# A nanobody against a secreted Ixodes protein

The target, a putative 8.9 kDa secreted protein from Ixodes ticks, or possibly one domain of it: MPSPVGVLYAAAVVVAFCHISDGSISRVAVPVKNGKCAYDGHLLSHNYALDRQSPCEKVICDTKQRVVYIGLCSPVANPENCEIRTREERYPYCCPQPYCGKP

The starting nanobody: EVQLLESGGGLVQPGGSLRLSCAASGRTISTYLLAWFRQAPGKERELVSEIKRDGSTNYADSVKGRFTISRDNSKNTLYLQMNSLKPEDTAVYYCNALTWRGGLFTSYWGQGTLVTVSS

Co-folded model of the target and the binder:
């Protein structure tokens, strides 16, 4: 599956899927309660990676810096103006993707 | 792979101003989420301000309206303008660059520069 890009959509990637190799990032200061990051109703252990559907993001707690790191979806390249769709799954599969259902 | 070097710290009276600089080498700063953190003696390190790749900024409540983060991509340098300084702002200030690749966050830190606000 780590093959060249452009063959297929969801299956491709060596370590990650080719269409979601890099995303936008954000960082949010959070309270640390009992050794856990308190973020948006979640209590996360240090270095725990939470993959969310709504919002579509990956969240990683850093209790030492008292922040969470947030990985967001990459901007969608859509030069053919295809329909943009999302899936009801956790990050990264919930990220918007173009669906160009032509042969 | 990016190296960060802070400067501009020093002793200043309450109400004074300082401008911190963070010179980057090895990689251009335009590809990172950039931030200033600080750590006062005996306290935990805290996020002070950040500037995202798109130029949007965020500030800790304790510094809003007094501190301004900015960057100059042509000089590969991040800045923190600190106005109306208070004794509570006394800390070592650290420059931080964060990147996200392949599902991994990687964080790079400078050595820190000391700011002392003392009457």
């Amino acid at each position: 599956m780590p093959s060249p890009v452009g063959v297929l959509y969801a299956a491709a990637v060596v370590v990650a899927f080719c269409h979601i190799s890099d995303g936008s990032i954000s960082r949010v200061a959070v309270p640390v309660k009992n050794g856990k990051c308190a973020y948006d109703g979640h209590l996360l252990s240090h270095n725990y990676a939470l993959d969310r559907q709504s919002p579509c993001e990956k969240v990683i707690c850093d209790t030492k810096q008292r922040v969470v790191y947030i990985g967001l979806c990459s901007p969608v390249a859509n030069p053919e103006n295809c329909e943009i769709r999302t899936r009801e799954e956790r990050y990264p599969y919930c990220c918007p993707q173009p669906y160009c259902g032509k042969p | 792979e990016v190296q960060l070097l802070e400067s501009g710290g020093g002793l200043v009276q309450p109400g004074g101003s300082l401008r911190l600089s963070c010179a980057a080498s090895g990689r251009t700063i335009s590809t990172y989420l950039l931030a200033w953190f600080r750590q006062a003696p005996g306290k935990e390190r805290e996020l002070v301000s950040e500037i995202k790749r798109d130029g949007s900024t965020n500030y800790a409540d304790s510094v809003k309206g007094r501190f301004t983060i900015s960057r100059d991509n042509s000089k590969n340098t991040l800045y923190l303008q600190m106005n109306s300084l208070k004794p509570e702002d006394t800390a070592v200030y650290y420059c931080n660059a964060l990147t996200w690749r392949g599902g991994l966050f990687t964080s790079y830190w400078g050595q820190g520069t000391l700011v002392t606000v003392s009457s």

The site consists of target strand residues I25 to R27, K58 to I60, R66 and Y69 to G71, with neighbouring loops that include D22, G23, Q65 and Y91. At the start, the nanobody's L33, L98, W100 and F105 gather around target I25, while its E50 and N96 make a salt bridge and a hydrogen bond, respectively, to target R27. Numbering is sequential along each chain and follows no antibody scheme.

All structures and binding effects here are computed, not measured, and may be mistaken. Each variant is made from the current lead, the best design so far, and compared with it.

## CDR2 and CDR3 along the I25 strand

The CDR3 replacement T99V is predicted to bind worse. Threonine only grazes target I25, and valine keeps a similar shape while exchanging a hydroxyl for a methyl group. The variant has no reliable pose, which so marginal a contact does not explain. The starting design remains the current lead.

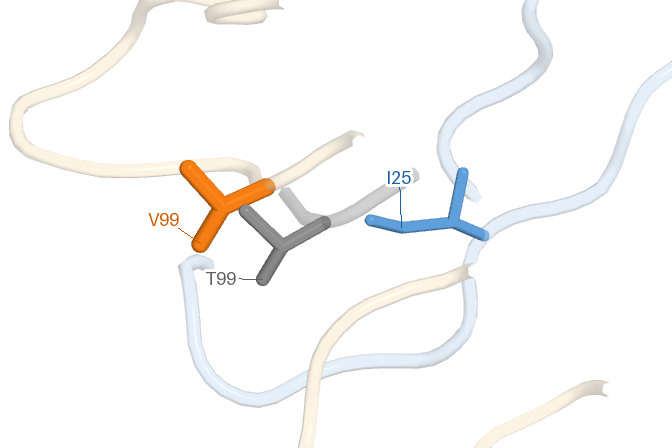
T99V beside target I25, with the old side chain in gray, the new one in orange and target residues in blue. The close-ups each come from a single predicted structure, whose polar contacts are dashed; only those that persist from model to model count as bonds in the text.

A variant combining K52Y in CDR2 with L98A and W100F in CDR3 is expected to be a much stronger binder. Where K52 hardly reaches target S26, tyrosine packs against it and hydrogen-bonds to the backbone of R27. A98 retains only a trace of leucine's contact with target I25, R27 and Y69. F100 keeps tryptophan's partners, target I25, K58, G71 and Y91, and adds packing and a backbone-to-backbone hydrogen bond with G23.

The pose shifts: binder F105 gains target K58, while framework packing on target R66 and V67 is lost. Smaller CDR3 side chains may let the loop settle closer, but no single replacement can be credited. All three pass into the current lead.

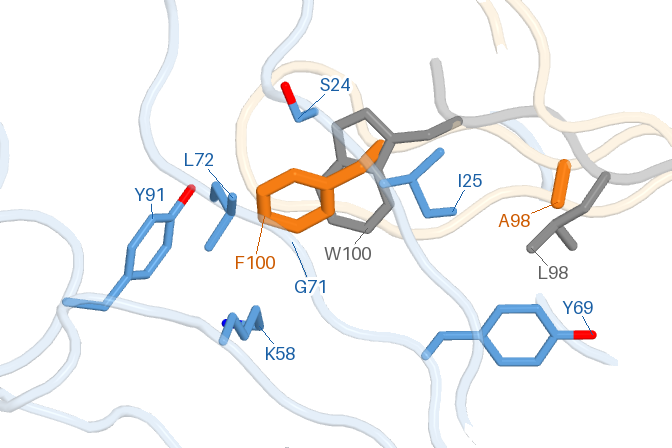
W100F and L98A with target residues including I25, K58, Y69, G71 and Y91.

## The surroundings of target R27

With A35F, at the end of CDR1, the nanobody is predicted to bind far worse. Alanine lightly touches target R27, and with phenylalanine no dependable pose emerges. The ring may crowd the space in which binder E50 and N96 hold that arginine.

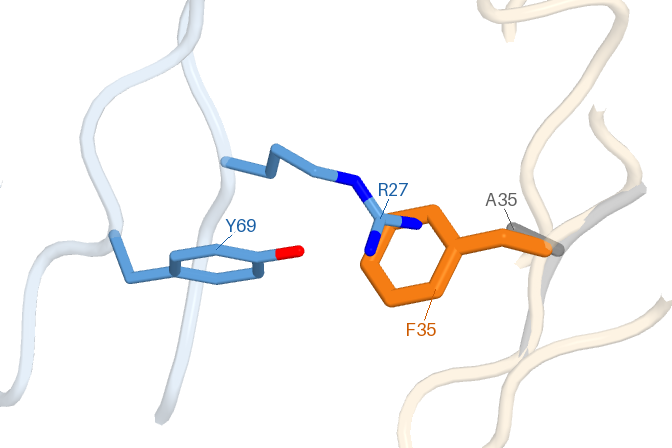
A35F laid onto the earlier pose, with target R27 and Y69.

A35Y is likewise expected to be a much weaker binder, and its placement is uncertain. A hydroxyl could in principle accept a hydrogen bond from target R27, but it brings no rescue, suggesting that bulk is the difficulty with both rings. A35 stays.

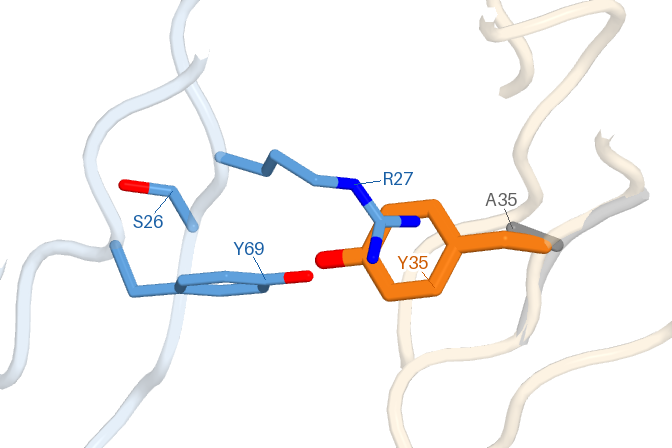
A35Y laid onto the earlier pose, with target S26, R27 and Y69.

Together, L33I in CDR1 and A98L and G102F in CDR3 are predicted to bind much worse. L33 lies across target I25, S26 and R27, and isoleucine moves its branch point nearer the backbone. A98L restores bulk beside the same strand, while G102F puts a ring on a flexible residue with no steady target contact. Without a trustworthy pose, their effects cannot be separated.

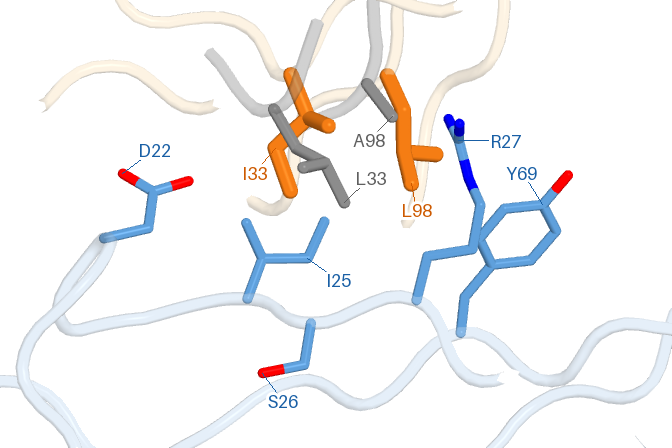
L33I and A98L with target D22, I25, S26, R27 and Y69.

The combination of L33S, E50F and Y108D is expected to make a far weaker binder. Serine offers little of leucine's packing surface, and phenylalanine cannot reproduce E50's salt bridge to target R27. Binder Y108 has no consistent target contact to lose. No convincing complex is found, so the first two are plausible causes only.

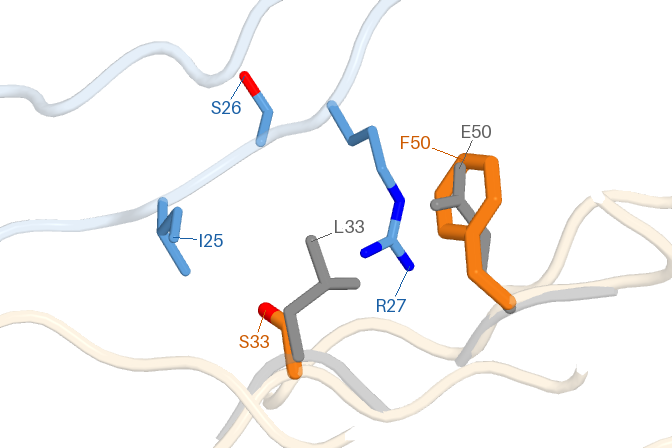
L33S and E50F laid onto the earlier pose, with target I25, S26 and R27.

## The CDR3 rings and their neighbours

A variant carrying E50D, F100V and F105Y is predicted to bind far worse. Aspartate keeps the charge facing target R27 but shortens its reach, and valine covers less surface than F100. Tyrosine adds a hydroxyl to a ring that rests on target I25, K58, I60, Y69, I70 and G71. The pose is unresolved, and any of the three could contribute.

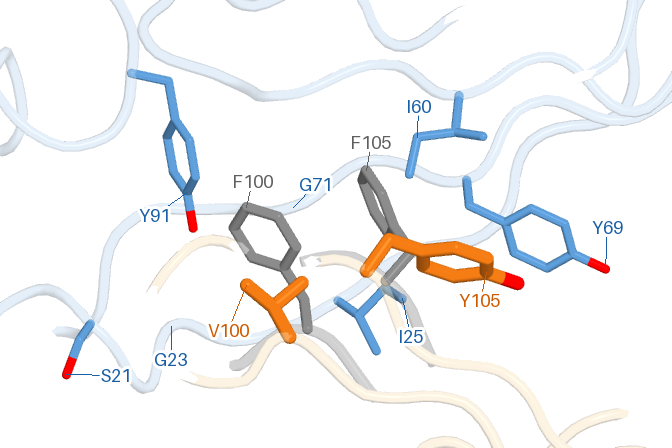
F100V and F105Y with target residues including G23, I25, I60, Y69 and Y91.

L33Q, N96D and F100T together are also expected to give a much weaker binder, with no settled pose. Two hydrophobic packing residues become polar, while N96, which hydrogen-bonds to target R27, becomes acidic. Aspartate could suit an arginine, but any benefit is hidden in this combination.

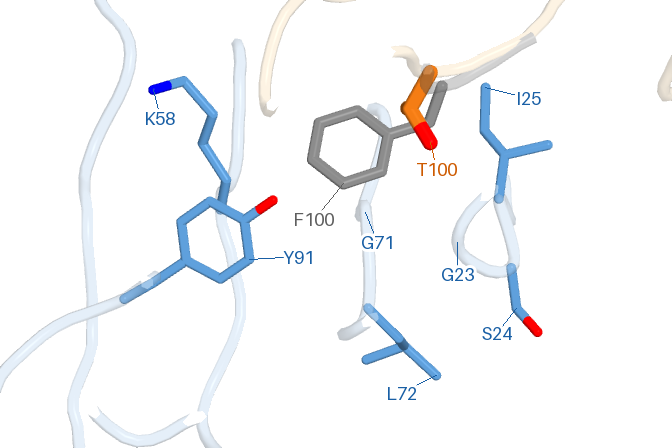
F100T laid onto the earlier pose, with target residues including G23, I25, K58 and Y91.

With A35K, G102D and F105Y, the design is predicted to bind much worse. Lysine brings length and positive charge near target R27, aspartate restricts a glycine position in CDR3, and tyrosine again alters the broadly packed F105. Repulsion or crowding is conceivable, but the model gives no reliable arrangement in which to check either.

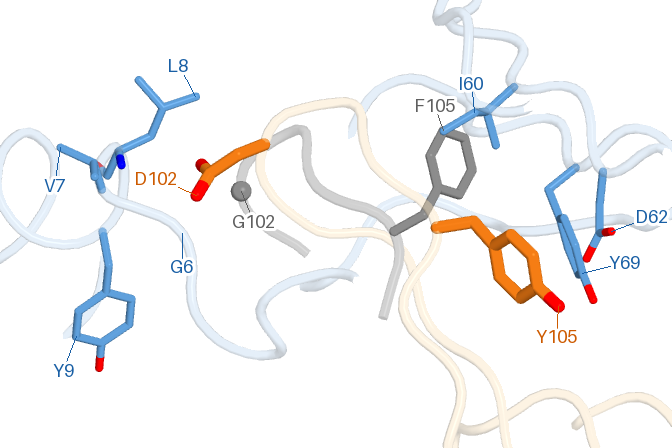
F105Y and G102D laid onto the earlier pose, with target residues including I60, D62 and Y69.

On its own, F105H is expected to be a far weaker binder. Histidine remains aromatic but is smaller and more polar, and the complex loses its well-defined pose. The patch formed by target I25, I60 and Y69 appears to need a nonpolar ring.

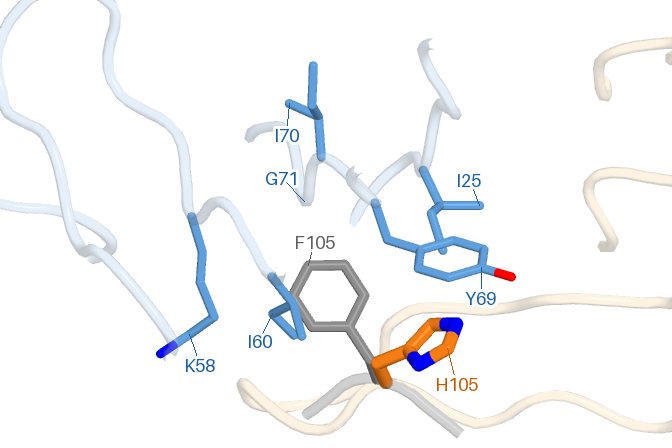
F105H with target I25, K58, I60, Y69, I70 and G71.

## The edges of the site

The variant with T31N and L33V in CDR1 and G102F in CDR3 is predicted to bind far worse. T31 only brushes target D22, valine shortens the side chain covering target I25 to R27, and G102 again loses its flexibility. No pose is dependable enough to apportion the loss, and the current lead is unchanged.

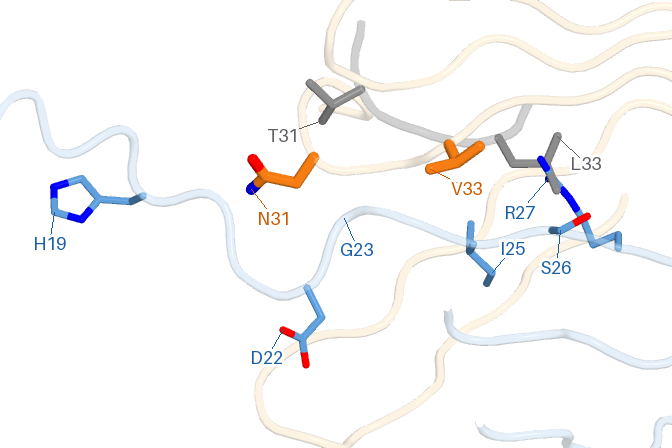
L33V and T31N with target residues including D22, I25, S26 and R27.

T99V, now made alongside Y52, A98 and F100, is predicted to bind better. Valine skims target D22 as well as I25, contacts too faint to explain the gain. Since the same replacement fares worse in the starting design, its effect seems to depend on the surrounding loop and pose. V99 joins the current lead.

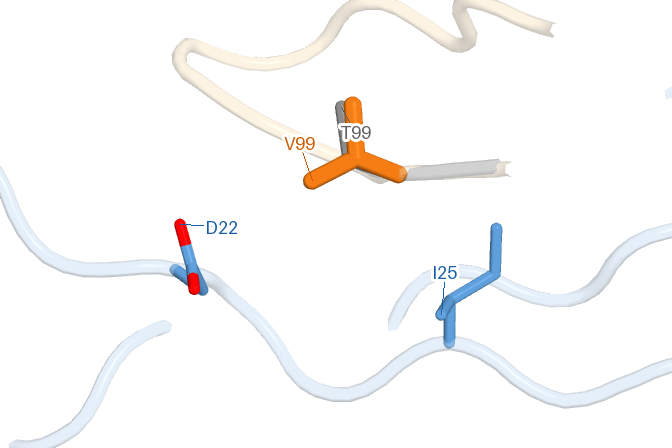
T99V with target D22 and I25.

The CDR3 replacement S107F is expected to give a stronger binder. Serine makes no lasting target contact, whereas phenylalanine packs on target Y69, which binder F105 also touches. The added ring probably extends the nonpolar contact outward, and it is carried forward.

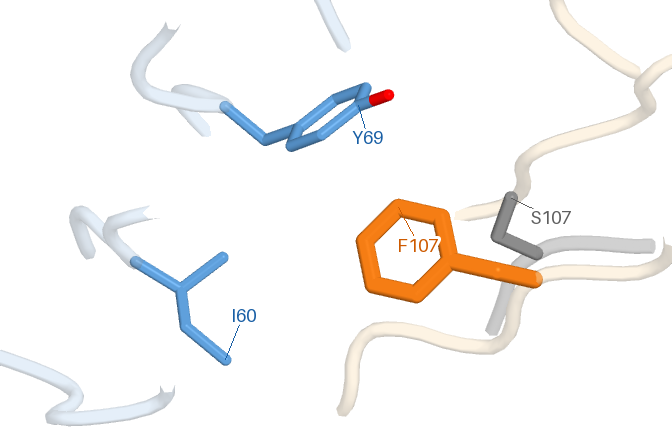
S107F with target I60 and Y69.

## The packing around target I25

L33I alone is predicted to bind much worse. Isoleucine keeps target I25 and R27 but loses S26, and a hydrogen bond that the current lead makes from binder T31 to target D22 disappears. As the two side chains are isomers, shape is the likely cause: branching near the backbone may displace CDR1.

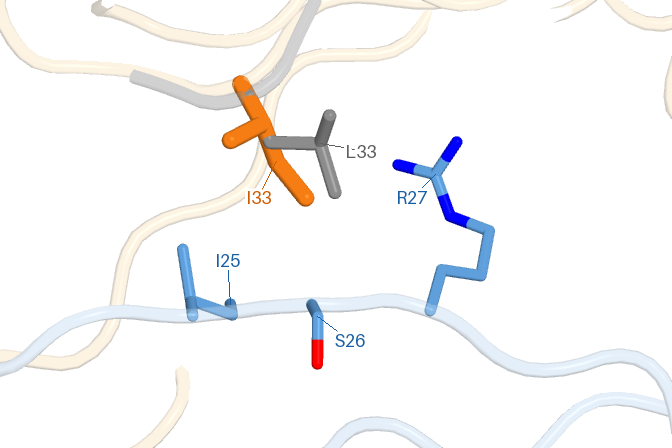
L33I with target I25, S26 and R27.

F105Q is expected to be a much weaker binder, and no credible pose is obtained. A flexible polar amide replaces the ring spanning target I25, I60 and Y69. As with histidine, the loss of hydrophobic surface is a reasonable explanation.

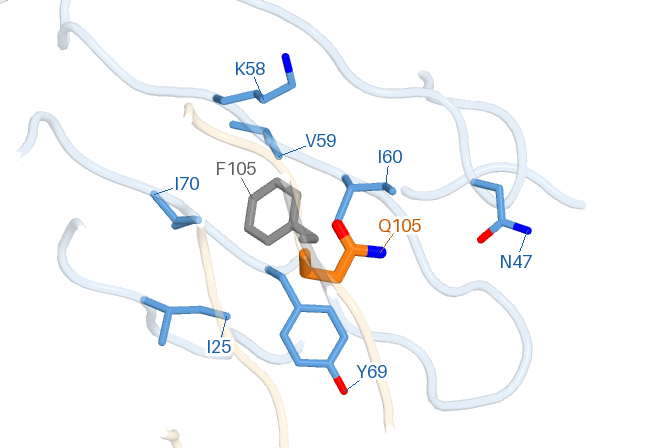
F105Q laid onto the earlier pose, with target residues including I25, K58, I60 and Y69.

With L33D, the nanobody is predicted to bind far worse. Aspartate still packs on target I25 and makes a backbone hydrogen bond to R27, but gives up leucine's packing on S26 and R27. New contacts form from binder A35, F37 and R45 to target R27, V67 and Q65, respectively. However, the hydrogen bonds from binder T31 to target D22 and from binder Y52 to the target's R27 backbone are lost. A nearby arginine is apparently not enough to make an acid suit this packing position.

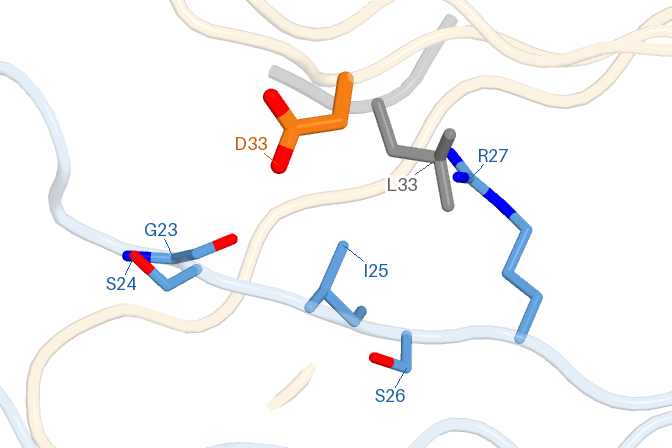
L33D with target G23, S24, I25, S26 and R27.

## The interface as a whole

The best design carries K52Y, L98A, T99V, W100F and S107F. It has a confidently modelled interface and is predicted to bind far better than the starting nanobody.

Its sequence: EVQLLESGGGLVQPGGSLRLSCAASGRTISTYLLAWFRQAPGKERELVSEIYRDGSTNYADSVKGRFTISRDNSKNTLYLQMNSLKPEDTAVYYCNAAVFRGGLFTFYWGQGTLVTVSS

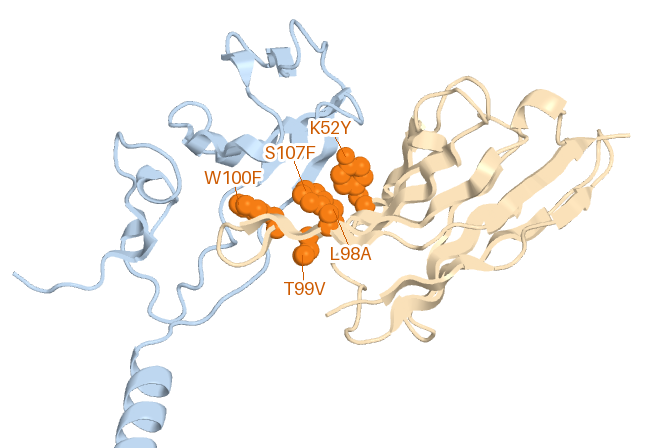
The final complex, with the target in pale blue, the binder in pale orange and side chains that differ from the start as orange spheres.

The predictions favor a close-fitting hydrophobic cover over target I25, I60 and Y69. On the binder, this means leucine at 33, where even isoleucine is a poor substitute, and phenylalanine at 105, with another at 107 extending the contact. Y52, A98 and F100 are supported as a group, and V99 is favored in their company.

Polar contacts surround this core in the model. Binder E50, N96 and the Y52 hydrogen bond hold target R27, while binder T31 and R101 engage target D22. The backbones of binder F100 and G103 bond to target G23 and K58, respectively, and binder E44 pairs with target R66. These are worth preserving, though none is tested alone.

The predictions argue against large rings at binder position 35, acidic or beta-branched residues at 33, and polar substitutes at 105. Replacements of binder E50, F100 and G102 fare badly too, but only in combinations, so the case against them is less certain.